The target is a nucleotidyltransferase.

Target sequence: MAPTATDPTATLWLVDGTPTRLVYAGRRWRVTDTPTHLEGPGWSAPLEPHEPAAGWRLQATDTAGASFVFDVYRVGDAWHVHRSYG

Starting binder sequence: HIRVSKLSLKTRAEIRKLIREFRRYLAEASEADRKGDMKRAKVDARDAAELLVRIYRRAGISASAEELLEAFRPYLSEEILREVMEALREALQ

Structure prediction before any mutation:
Amino acid sequence: MAPTATDPTATLWLVDGTPTRLVYAGRRWRVTDTPTHLEGPGWSAPLEPHEPAAGWRLQATDTAGASFVFDVYRVGDAWHVHRSYG
Amino acid sequence: HIRVSKLSLKTRAEIRKLIREFRRYLAEASEADRKGDMKRAKVDARDAAELLVRIYRRAGISASAEELLEAFRPYLSEEILREVMEALREALQ
Repeated sequence: MAPTATDPTATLWLVDGTPTRLVYAGRRWRVTDTPTHLEGPGWSAPLEPHEPAAGWRLQATDTAGASFVFDVYRVGDAWHVHRSYG
Repeated sequence: HIRVSKLSLKTRAEIRKLIREFRRYLAEASEADRKGDMKRAKVDARDAAELLVRIYRRAGISASAEELLEAFRPYLSEEILREVMEALREALQ
């Protein structure tokens, strides 16, 4: 089961502008795929112009080898995990 | 597939945007599938499925999950196609 944290906050480490590691749900995660940009959750909402938002879809593995896909969005000065997929 | 010339300018623009996103997620799903990255492939393919249903609804066109699945079949493995079918059925409910 993908982690679902009460606190959605994540800390991302970017190298050359691309996420490579994150801390989320009290765990350290290593990114294992090529992250892709997300324009925001607008496609899952009414068909209106989307509010621009920086986000990433990435797959990451914790130290125990559990691997999940995360959608992570910039919220203020922080990053929030919006969805997790197992 | 979808003919949009009889829809409003606003609706046509929205559908074109959805088609771009659909193509993007389908391409990402296909790439992940070929690489054996099944978790990523399933997530991207499910998003593509939800987008396709939204495209048809916005265009006012009815289709079954089986009919919509044909858009995916050339690009995805059987394992991922099963995931797409589930997502199409959920989105059409």

The structures here are models, so every effect on binding is a prediction and none is a measurement.

The first mutant changes the binder's Arg24 to Tyr and Asp44 to Trp, and its predicted affinity is lower. Neither it nor the starting binder can be placed reliably on the target, so contacts offer no explanation.

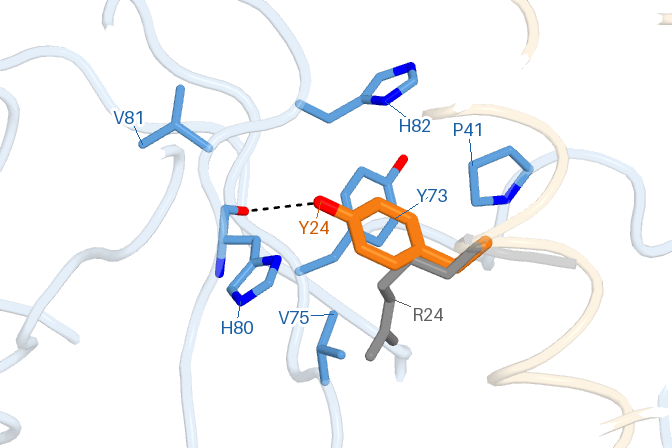
Arg24 to Tyr near target Tyr73 and His80, with the starting binder overlaid; old side chains are gray, new ones orange and target residues blue. These views use one predicted model apiece and draw its polar contacts as dashes; the text counts only contacts that most of the models share.

Changing Glu28 to Asn and Lys39 to Leu is expected to enhance affinity greatly. The binder now settles into a defined position, with Asn28 against target Thr36 and Leu39 against target Val69 and Gly86. Leucine plausibly suits this nonpolar spot better than a charged lysine, although the two changes are not tested apart. This mutant becomes the parent sequence.

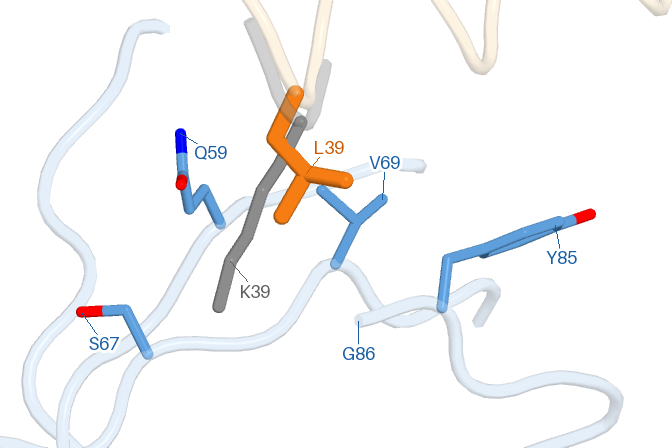
Lys39 to Leu, with target Gln59, Val69 and Gly86.

Arg40 to Met with Asp44 to Trp is predicted to weaken binding. In the parent sequence, Arg40 forms a salt bridge with target Asp33 and a hydrogen bond with Thr36, while Asp44 pairs with target Arg57. The replacements offer packing instead, Met40 against target Arg57 and Val69, and Trp44 against Thr36, Leu38 and Arg57. That apparently does not repay the lost polar bonds, even with a new salt bridge from binder Asp47 to target Arg83.

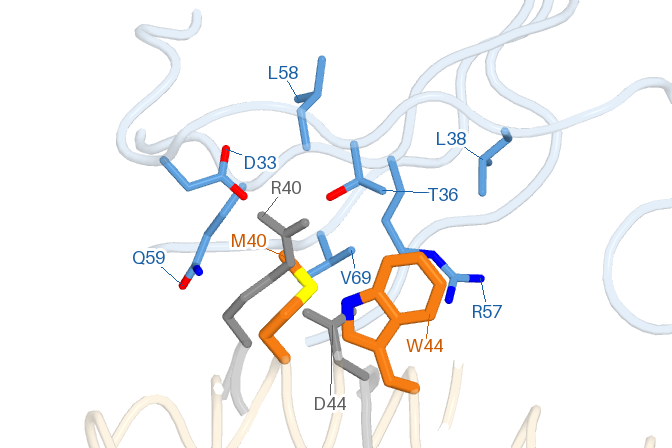
Arg40 to Met and Asp44 to Trp, with target Asp33, Thr36 and Arg57.

Arg24 to Tyr and Asp44 to Trp, now made in the current parent sequence, are predicted to be highly damaging. Arg24 had hydrogen-bonded to the backbone of target His37, and Asp44 had paired with target Arg57. With both replaced, the model no longer settles on a binding arrangement.

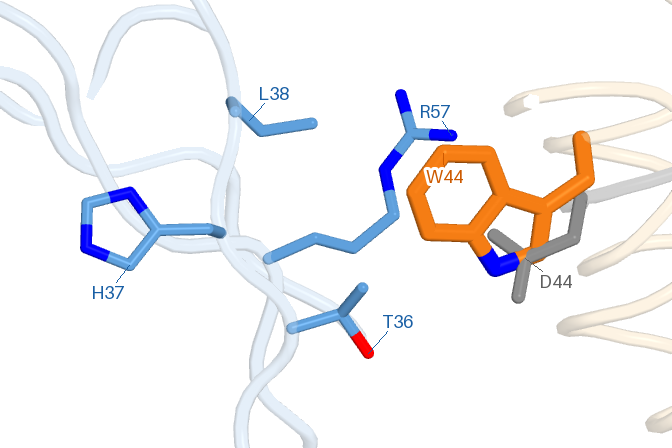
Asp44 to Trp, with target Thr36, His37 and Arg57.

With Tyr25 to Ile and Arg40 to Asn, predicted affinity is much lower. The binder's placement becomes uncertain. Tyr25 only grazed target Leu38, Trp43 and Arg57, so suspicion falls on position 40, where a short, neutral asparagine cannot form the salt bridge to target Asp33.

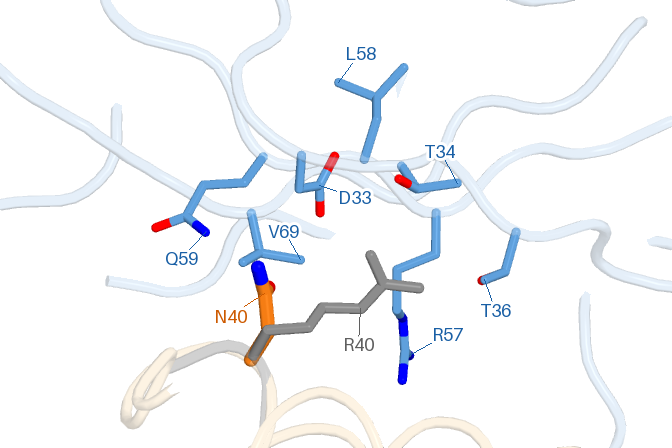
Arg40 to Asn, overlaid on the parent complex near target Asp33 and Thr36.

Asp47 to Trp together with Glu50 to Met is expected to reduce affinity sharply. Both original residues lay against target Trp43, and Asp47 also paired with target Arg57. Trp47 rests on target Arg57, Arg83 and Tyr85, while Met50 finds no lasting partner. Binder Lys17 and Leu18 now reach Trp43, but hydrogen bonds from binder Asp37 and Arg54 disappear. Added packing again seems a poor exchange for polar bonds.

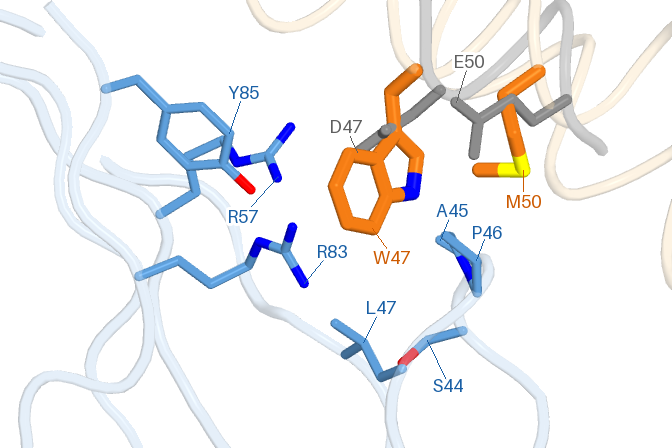
Asp47 to Trp and Glu50 to Met, with target Ser44, Arg57 and Tyr85.

The mutant carrying Arg40 to Asp and Glu50 to Phe is predicted to bind far more weakly. It has no dependable position on the target. Charge reversal is a likely cause, since Asp40 would face the equally negative target Asp33, but the effect of Phe50 cannot be separated out.

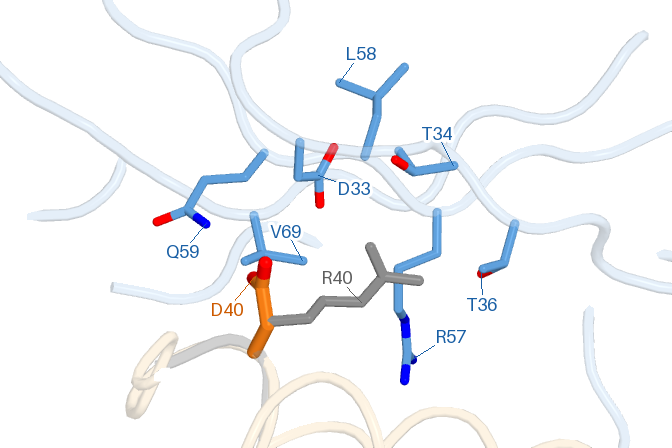
Arg40 to Asp, overlaid on the parent complex near target Asp33 and Arg57.

Asp44 to Trp alone is predicted to be very damaging. The model cannot place this mutant with confidence. This single change suggests that a small acid paired with target Arg57 fits here much better than a bulky, neutral ring.

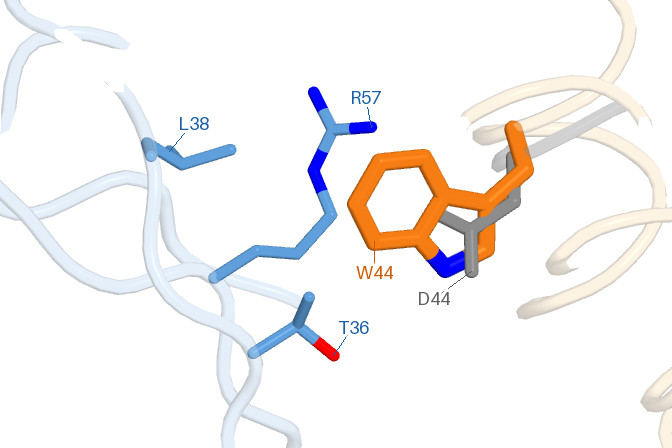
Asp44 to Trp, with target Thr36, Leu38 and Arg57.

Changing Arg40 to Tyr and Arg54 to Lys is expected to reduce affinity substantially. No clear binding mode remains. Tyrosine lacks the charge that paired with target Asp33. Lysine keeps its charge but may not reproduce Arg54's packing against target Trp43 or its hydrogen bond to that residue's backbone.

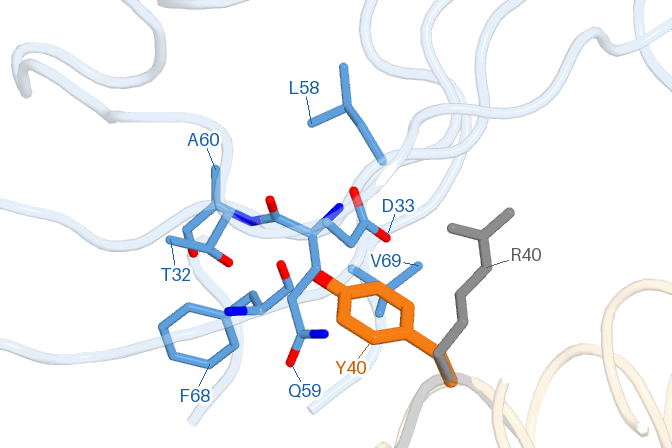
Arg40 to Tyr, overlaid on the parent complex near target Asp33 and Gln59.

Glu50 to Trp is predicted to strengthen binding. Glutamate touched target Trp43, and tryptophan lies against both Trp43 and Ser44. Binder Leu18 and Tyr25 also close in on Trp43, and a hydrogen bond to its backbone now comes from Asp47 instead of Arg54. A broad ring probably complements this aromatic patch, and no salt bridge to the target is sacrificed. Trp50 joins the parent sequence.

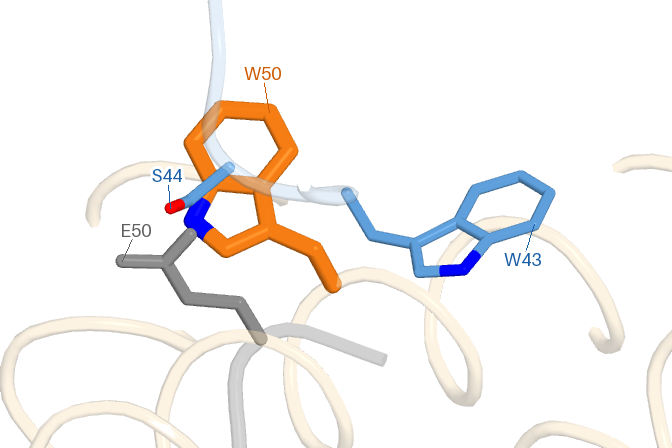
Glu50 to Trp, with target Trp43 and Ser44.

In this new background, Asp44 to Trp gives a much lower predicted affinity. The tryptophan lies against target Thr36 and Arg57, but the salt bridge is gone. So are the hydrogen bonds from binder Arg24 to target His37 and from binder Asp37 to target Gln59, suggesting that the large ring disturbs the wider fit.

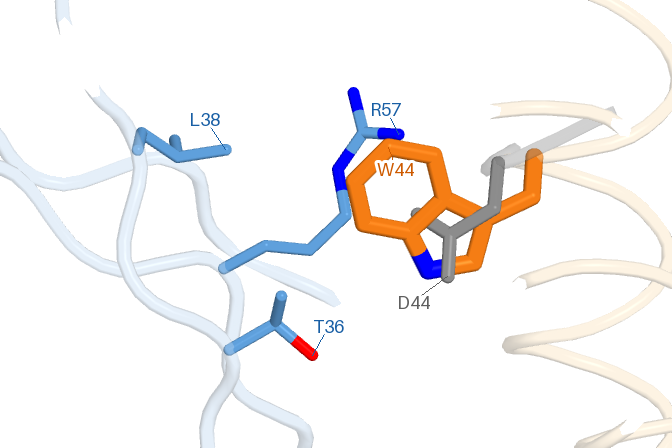
Asp44 to Trp in the Trp50 background, with target Thr36, Leu38 and Arg57.

Leu39 to Asn combined with Arg40 to Glu is predicted to weaken binding severely. The modeled arrangement becomes unreliable. Asparagine puts a polar group where leucine nestled against target Phe68, Val69 and Gly86, and glutamate brings negative charge toward target Asp33. Either could be responsible.

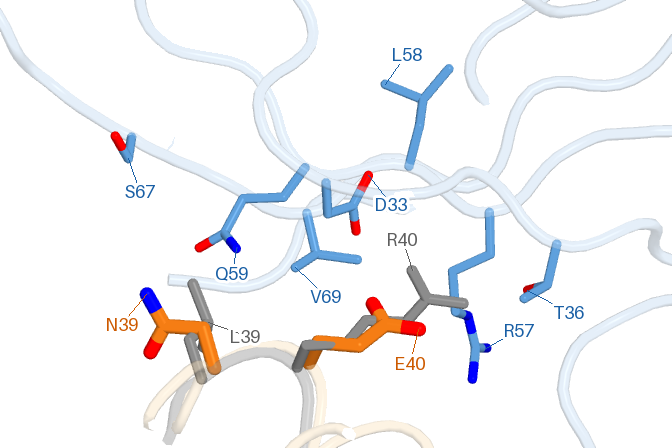
Leu39 to Asn and Arg40 to Glu, overlaid on the parent complex near target Asp33 and Val69.

For Arg40 to Met on its own, predicted affinity falls steeply. The binder loses its well-defined placement. Methionine is long and flexible like arginine but cannot replace its bonds to target Asp33 and Thr36, so the charged tip appears essential. The contacts do not explain why the earlier pairing with Trp44 cost less.

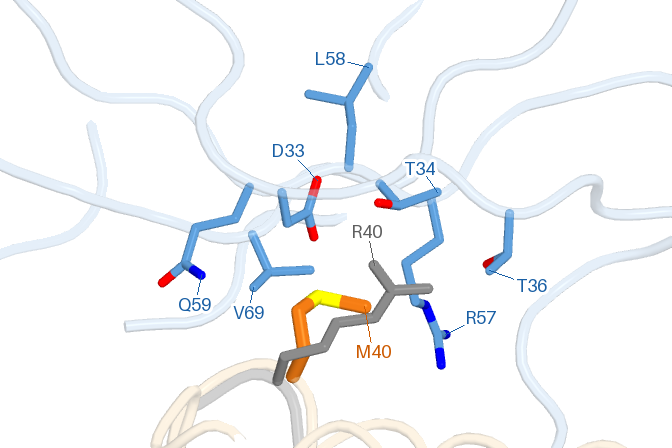
Arg40 to Met, overlaid on the parent complex near target Asp33 and Thr36.

Val43 to Ala is expected to reduce affinity markedly. The binder's valine sits among target Arg57, Val69 and Tyr85. Alanine still touches Tyr85 and gains a backbone hydrogen bond to Arg57, but loses the rest of the packing. Removing two methyl groups probably leaves this hollow underfilled.

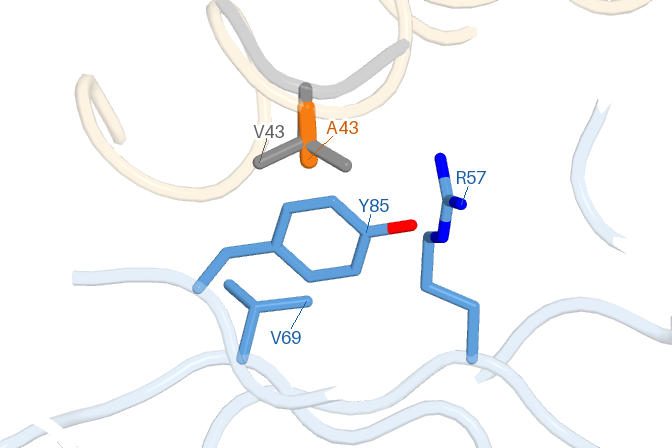
Val43 to Ala, with target Arg57, Val69 and Tyr85.

By itself, Arg24 to Tyr is predicted to be strongly damaging. The model leaves the binder's location unresolved. Arginine's flexible reach and hydrogen-bond donors seem to suit the backbone of target His37 in a way that a rigid tyrosine cannot match.

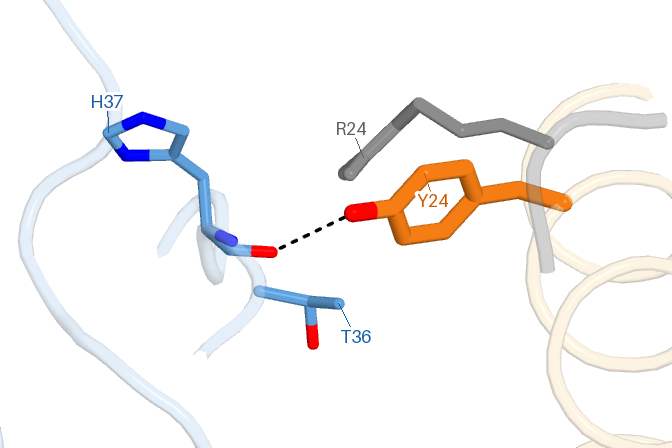
Arg24 to Tyr, with target Thr36 and His37.

Arg40 to Met with Leu51 to Val leaves predicted affinity far lower. No trustworthy complex emerges. The shorter valine may lose leucine's contact with target Trp43, but Met40 alone has a similar effect, so little can be concluded about position 51.

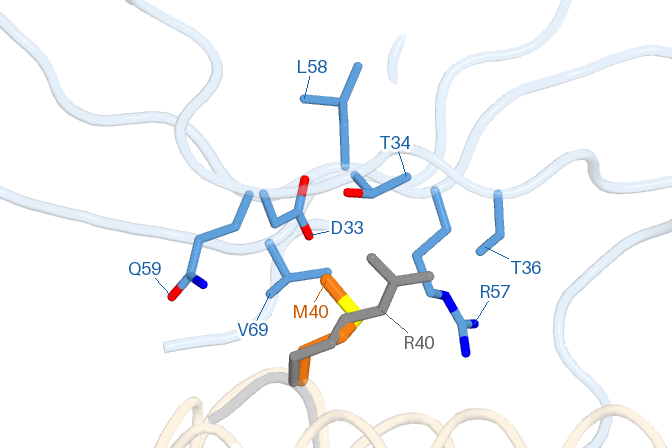
Arg40 to Met in the Val51 mutant, overlaid on the parent complex near target Asp33 and Arg57.

Changing Tyr25 to Met and Asp37 to Asn is predicted to be advantageous. Asn37 keeps the hydrogen bond to target Gln59 while removing a negative charge near target Asp33, which may relieve repulsion. Met25 gives up tyrosine's contact with target Trp43 and merely brushes Arg57. Binder Leu39 and Arg40 gain contacts with target Gln59, and Arg40 with Val69, while Trp50 leaves Trp43 and Asp47 loses its hydrogen bonds to the target backbone. Neither change can be credited alone, and both enter the parent sequence.

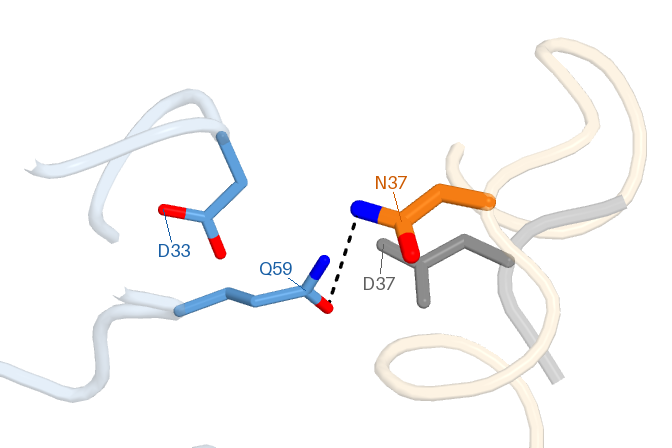
Asp37 to Asn, with target Asp33 and Gln59.

Lys17 to Ile with Arg40 to His is expected to reduce affinity. Lys17 only skimmed target Leu47, and Ile17 makes no persistent contact. His40 hydrogen-bonds to target Asp33 and Thr36, but being shorter and mostly neutral, it loses the salt bridge and the contacts with Gln59 and Val69. Binder Asn37 and Leu39 also let go of Gln59. New hydrogen bonds from binder Lys35 to target Thr34 and from Asp44 to Thr36 apparently do not compensate.

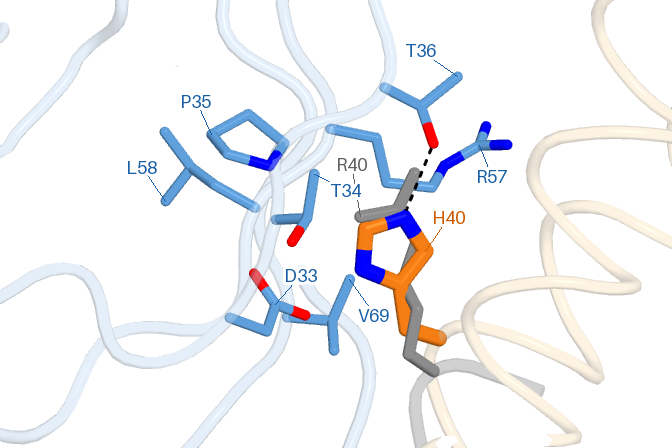
Arg40 to His, with target Asp33, Thr36 and Arg57.

The best design overall carries Tyr25 to Met, Glu28 to Asn, Asp37 to Asn, Lys39 to Leu and Glu50 to Trp. Its interface is modeled with confidence, and its predicted affinity is far above that of the starting binder.

Final binder sequence: HIRVSKLSLKTRAEIRKLIREFRRMLANASEADRKGNMLRAKVDARDAAWLLVRIYRRAGISASAEELLEAFRPYLSEEILREVMEALREALQ

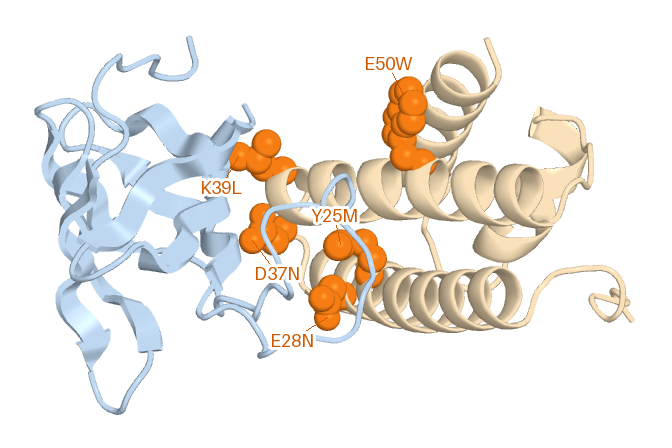
The final complex, with the target pale blue, the binder pale orange and the changed side chains as orange spheres.

The predictions favor a binder whose second helix presents nonpolar side chains and well-placed charges to the target's strands. Position 39 suits a leucine against target Phe68, Val69 and Gly86, and position 43 needs more bulk than alanine, with valine fitting among target Arg57, Val69 and Tyr85. Arginine is preferred at position 40, reaching target Asp33 and Thr36, and aspartates at 44 and 47 pair with target Arg57. From the first helix, Arg24 holds the backbone of target His37.

At the edges, the models support a neutral hydrogen-bonding residue at 37 facing target Gln59, though it is tested only alongside Met25. Leu51 covers target Trp43, and tryptophan is favored at 50, although its own contact with Trp43 does not persist in the final model. The predictions argue against bringing negative charge near target Asp33, shrinking the nonpolar core of the interface, or trading salt bridges and the Arg24 hydrogen bond for bulky, uncharged side chains.